# Side-chain edits in a minibinder against a peptidyl-prolyl cis-trans isomerase

The binder covers a patch of this peptidyl-prolyl cis-trans isomerase where strands bearing mostly hydrophobic side chains meet a helical segment carrying a tryptophan. Loops around the patch offer polar groups and a few charges.

Target sequence: MFATLHTTAGDIRIELYPNHAPRTVQNFTGLATGTIPWTDPTTGEERTDPLYSGVVFHRVISGFMIQGGDPLGTGRGGPGYTFDDEIHPELSFNEPYLLAMANAGKRVDPTTGKVGGTNGSQFFISVAPTEWLNGKHTIFGKVADDESRAVVDAIEKTRVRPGDRPVEDIVLNSITIED

Starting minibinder, 66 residues: MSEEEVEEMKRKVVRFLKEQGIELSEEPKYVPSEVEYKGIIVFKARDVNGMEFFVVVTKGRFRIFR

Co-folded model of the target and the binder:
Amino acid sequence: MFATLHTTAGDIRIELYPNHAPRTVQNFTGLATGTIPWTDPTTGEERTDPLYSGVVFHRVISGFMIQGGDPLGTGRGGPGYTFDDEIHPELSFNEPYLLAMANAGKRVDPTTGKVGGTNGSQFFISVAPTEWLNGKHTIFGKVADDESRAVVDAIEKTRVRPGDRPVEDIVLNSITIED
Amino acid sequence: MSEEEVEEMKRKVVRFLKEQGIELSEEPKYVPSEVEYKGIIVFKARDVNGMEFFVVVTKGRFRIFR
């Protein structure tokens, strides 16, 4: 299963891991294709169009990672729901160019005491080994080829303003999914 | 990094987190990593609610990463 991120900086082809992170991949592909509903954080209204179409890479930390997938474009938004981490023992941040979920750490339901994850829509692509993130973020894919890695590198080197936001927006126009 | 450099950076990390309105339950812990040769320094932190997160430092810029 592959995803192609069509960005204003070029295409990024990613191999997805549906067998290692099935719920995460279903969420990502569903939001990418508009096959699952989400709540617009601006209006509070339910939407069924592709969430990722037109979002930006709002946070770029050179030498570390590029982050996007927020319908608000700020890092404070998401799809109106959260879900648990899928940490697979076979996967590690021991190599660069991994696709992983951004989150806000664990959350405890005050009614039930149940501990849950804070995965929503936001994701990042690493550009270095980041093993200190092991067990903290769901890995659900990798950049598939050198041409795509070069696009990620170009994004990673973009000029940023304070807060690590690209000075010129880098837009994720759409995501195509292929089996 | 030398022990002196780690302690100096730790003080800067604490100041940064205080400025962000984050109250820590313990001192941040330096995380040696392979990315230090790229100028990336990482500390592990824990707030008073027990939430772990990282502070990633590059070129004098401090960031929270969860």

Each mutant is compared with the baseline, the best design so far. All structures and binding effects here are computed, and none has been tested by experiment.

## F54P

Binder F54, on the second strand, rests against target W132, L133 and K136. Variant F54P behaves as a compromised binder in the prediction and is dropped. Proline reaches only W132, and binder R66 loses its backbone hydrogen bond to target H137. Proline probably costs both contact area and strand regularity, since it lacks a backbone NH.

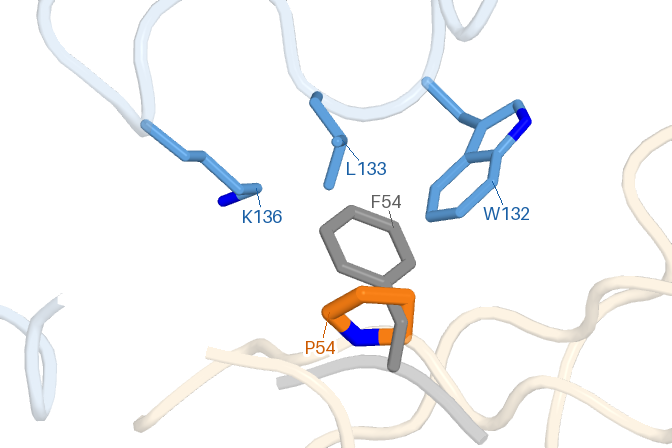
F54P beside target W132, L133 and K136, with the old side chain gray, the new one orange and target residues blue. Here and below, any dashes link polar atoms that lie close in one sampled model; the text goes by what most predictions agree on, which may be fewer bonds.

## V42W

Binder V42, on the first strand, touches target W132. I'd call V42W neutral for predicted binding, so valine stays. Tryptophan reaches target F64 as well as W132, but binder V56 loses F64 and binder F65 loses target M65. The gains and losses may cancel.

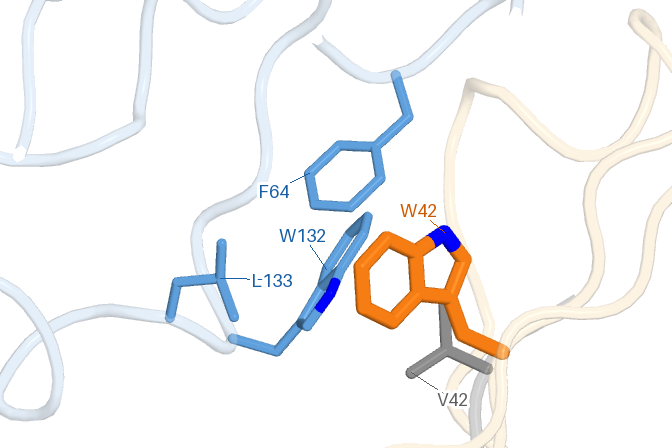
V42W with target F64, W132 and L133.

## E52V

Binder E52, on the second strand, forms a salt bridge with target K136. It seems that E52V is inconsequential for modelled binding, and the baseline stands. Valine only grazes K136, while binder E34 and K38 pick up target P129 and G63, respectively. Either these contacts compensate or the bridge contributes little.

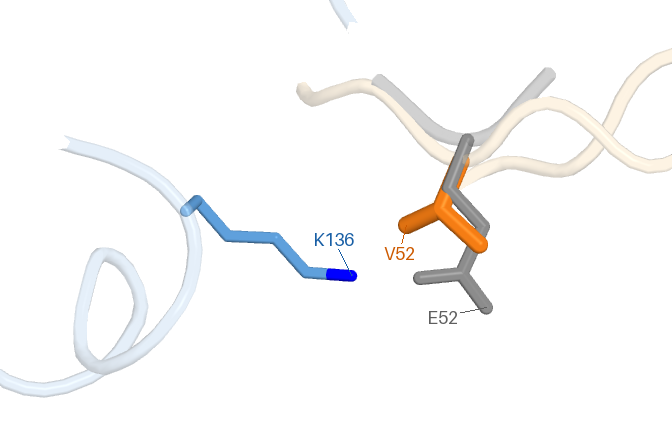
E52V with target K136.

## R63H

Binder R63, on the third strand, lies against target I61 and D164, forming a salt bridge with the latter. If the binder takes on R63H, its engagement is predicted to be enhanced, and this mutant becomes the baseline. Histidine keeps I61 and hydrogen-bonds to D164, while binder K59 gains a hydrogen bond to target S62. A compact polar side chain may let this region seat better.

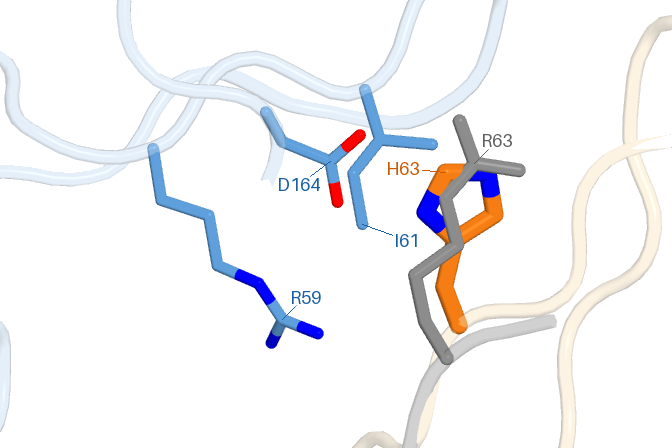
R63H with target R59, I61 and D164.

## T58S

Binder T58, on the second strand, only brushes target I61 and S62. The predicted consequence of T58S is strengthened binding, and the edit is carried forward. Serine hydrogen-bonds to the backbone of S62. Removing threonine's methyl group plausibly frees the hydroxyl to point at its partner.

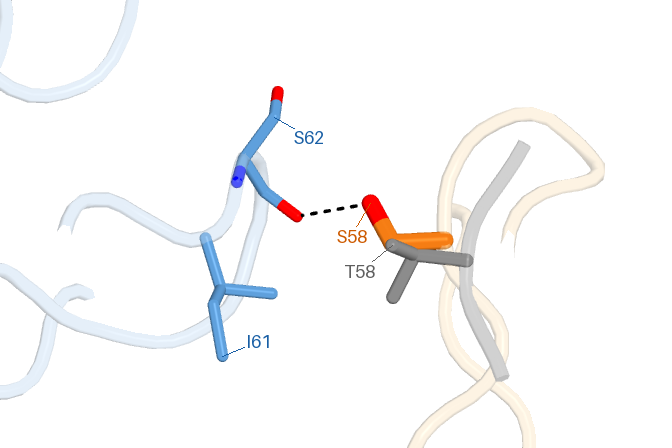
T58S with target I61 and S62.

## H63I

Binder H63 touches target I61 and hydrogen-bonds to target D164. Variant H63I behaves as a weaker binder in the model, so histidine stays. Isoleucine retains I61, but its side chain cannot hydrogen-bond, and binder S58 and K59 also lose their bonds to target S62. These polar losses apparently outweigh new contacts with target W132, P129 and G63.

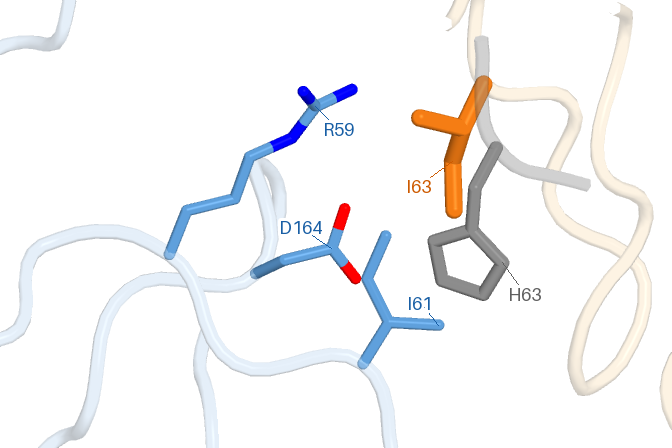
H63I with target R59, I61 and D164.

## V35A

Binder V35, in the second helix, leans on target P129. I'd call V35A a winner for predicted binding, and it joins the baseline. Alanine itself hardly reaches target A128 and P129, but binder E34 and Y37 now meet P129, and binder K38 meets target G63. A smaller side chain probably lets the surrounding helix settle closer.

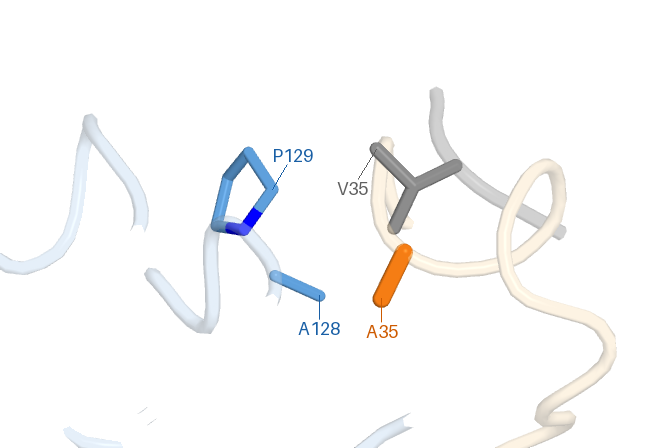
V35A with target A128 and P129.

## F54L

The ring of binder F54 spans target W132, L133 and K136. It seems that F54L, when placed in the baseline, is unfavorable to computed binding, and it is set aside. Leucine retains only W132. Because leucine is hydrophobic and sits comfortably in strands, the likely shortfall is the reach of the aromatic ring.

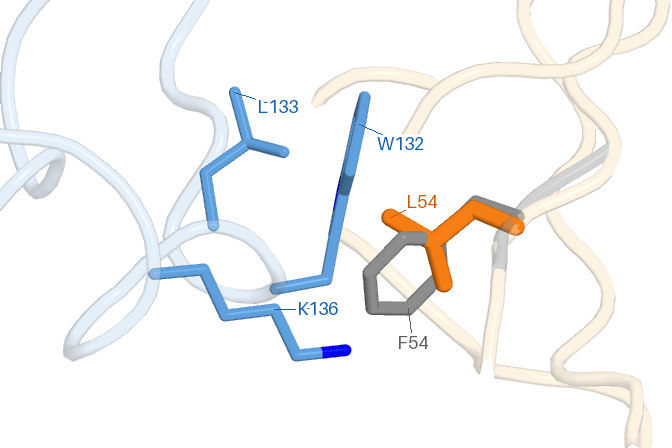
F54L with target W132, L133 and K136.

## S58M

Binder S58 hydrogen-bonds to the backbone of target S62. If the binder takes on S58M, its engagement is expected to be severely impaired, so serine stays. Methionine trades that bond for contact with target I61, G63 and F64. Binder E34 and Y37 leave target P129, and contacts around target W132 rearrange. The longer side chain may push the binder out of position, so extra local contact need not help.

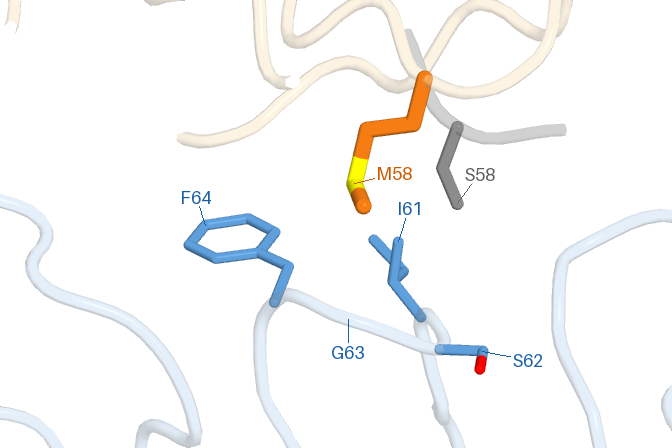
S58M with target I61, S62, G63 and F64.

## V42Y

Binder V42 sets a small, branched side chain against target W132. The predicted consequence of V42Y is greatly weakened binding, and the edit is discarded. Tyrosine still touches W132, but the binder's second helix loses contacts with target P129 and G63. That shift may be the cost, despite a new hydrogen bond from binder K38 to the backbone of target V127.

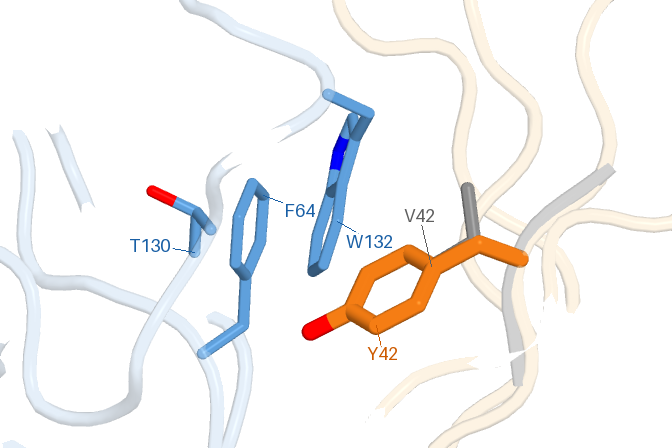
V42Y with target F64, T130 and W132.

## V42F

Here phenylalanine replaces binder V42, next to target W132. Variant V42F behaves as a badly compromised binder in the prediction, and valine remains. The ring touches target F64 and W132, while binder V56 loses W132 and binder R66 loses target A104. Bulk alone is an incomplete explanation, because the larger tryptophan is tolerated, albeit in an earlier baseline. The contacts do not settle the difference.

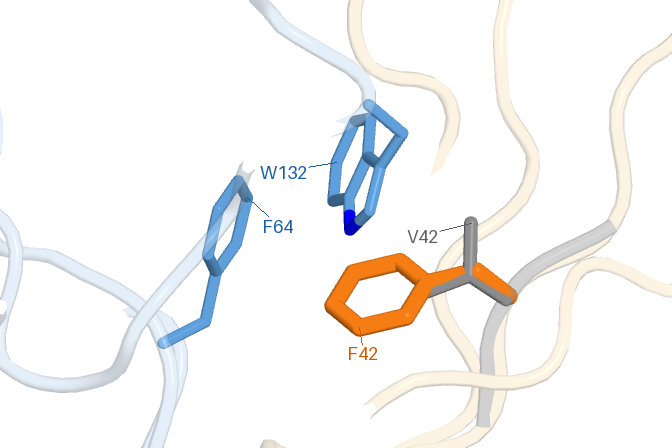
V42F with target F64 and W132.

## K59Q

Binder K59, in a loop, rests on target S62 and hydrogen-bonds to it. I'd call K59Q neutral for modelled binding, and lysine is retained. Glutamine makes only glancing contact with S62, which suggests that the lysine's bond is dispensable.

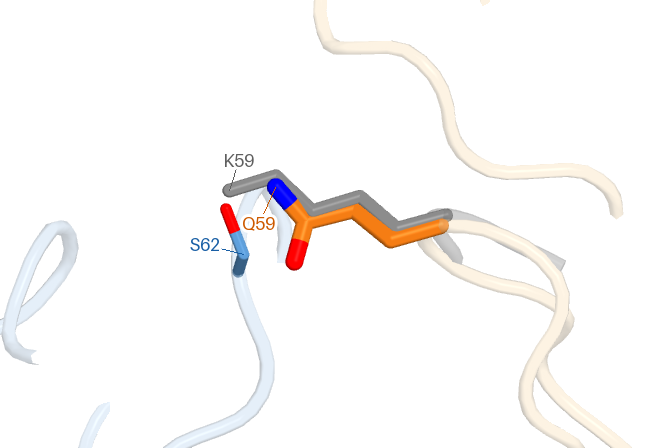
K59Q with target S62.

## E34D

Binder E34, in the second helix, touches target P129 and lies near target E131, another negative charge. It seems that E34D is inconsequential for predicted binding, leaving the baseline unchanged. Aspartate keeps both the contact and the neighboring like charge, so side-chain length appears to matter little.

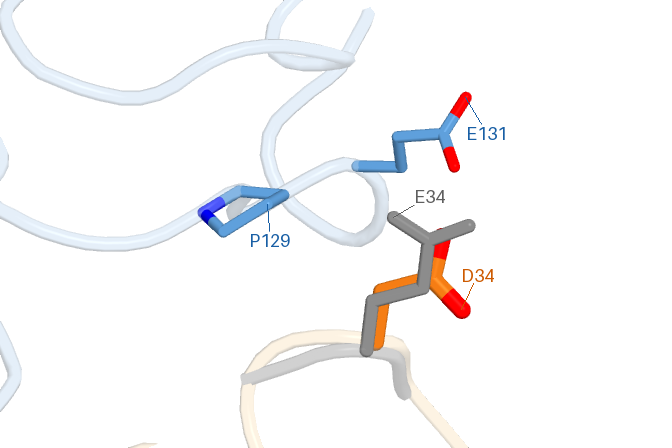
E34D with target P129 and E131.

## R66Y

Binder R66, at the chain's end, touches target A104 and makes a backbone hydrogen bond to target H137. If the binder takes on R66Y, its engagement is expected to be preserved, and the edit is not adopted. Tyrosine keeps both interactions, probably because neither requires arginine's charged tip.

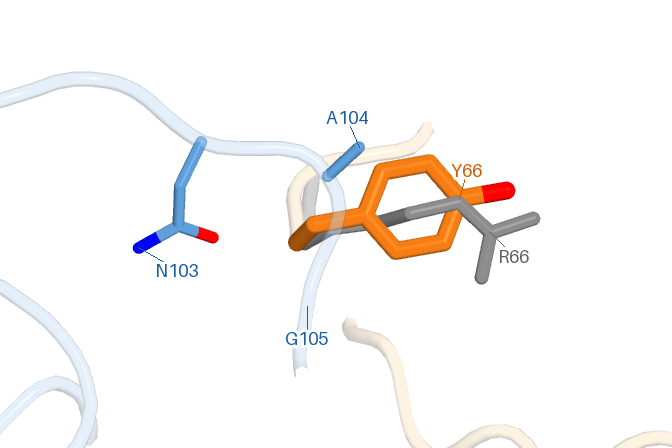
R66Y with target N103, A104 and G105.

## H63I with V35A in place

Binder H63 still touches target I61 and hydrogen-bonds to target D164, now in a baseline carrying V35A. The computed consequence of H63I is greatly weakened binding, and histidine stays. Isoleucine again keeps I61 and loses the hydrogen bond, while binder K59 no longer rests on target S62. Binder R61 gains a salt bridge to D164, which apparently cannot replace the histidine's bond.

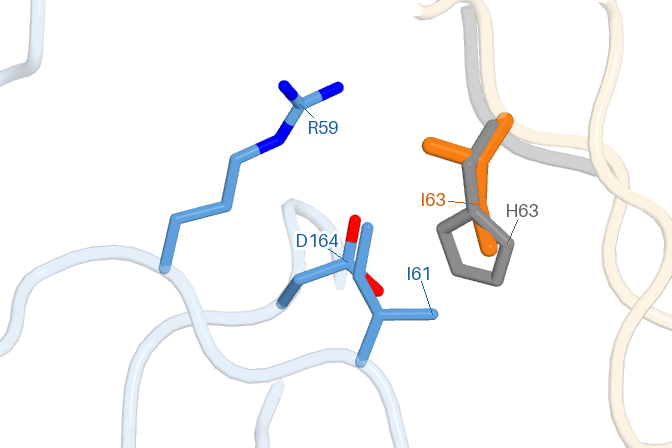
H63I with target R59, I61 and D164.

## E34K

Binder E34 sits on target P129 near target E131, and this edit reverses its charge. Variant E34K behaves like the baseline in the prediction and is not carried forward. Lysine keeps P129 and forms a salt bridge with E131. Water may screen this pair, which would explain why either charge serves.

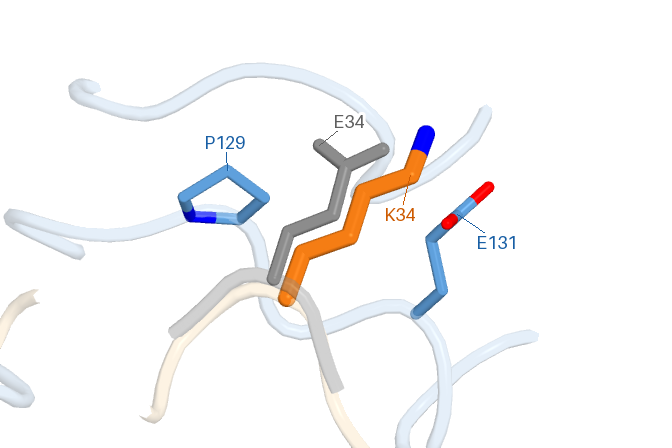
E34K with target P129 and E131.

## R63H, T58S and V35A together

The best design overall carries these three edits and is predicted to bind far better than the start, with a confidently modelled interface.

Final sequence: MSEEEVEEMKRKVVRFLKEQGIELSEEPKYVPSEAEYKGIIVFKARDVNGMEFFVVVSKGRFHIFR

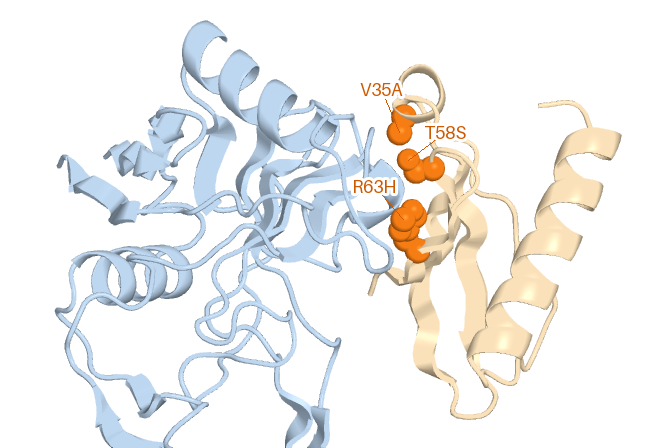
The final complex, with the target pale blue, the binder pale orange and the side chains changed by R63H, T58S and V35A as orange spheres.

## What this target wants from a binder

The predictions favor a hydrophobic center with compact polar residues beside it. Binder F54 covers target W132, L133 and K136, and its aromatic ring is preferred to leucine or proline. Binder V31, V42 and V56 also gather around W132. Binder I40 and F65 touch target F64, and binder I64 makes a backbone hydrogen bond to target R59, although no mutant tests those three positions.

Among the polar contacts, the models favor histidine at binder position 63, facing target D164, and serine at binder position 58, facing the backbone of target S62. Alanine at binder position 35 appears to let its helix approach target P129.

The predictions argue against isoleucine at binder position 63, methionine at 58, and phenylalanine or tyrosine at 42, where tryptophan brings no gain either. Binder positions 34, 52, 59 and 66 tolerate the edits tried, so the models favor close fit and well-placed hydrogen bonds over additional charge pairs.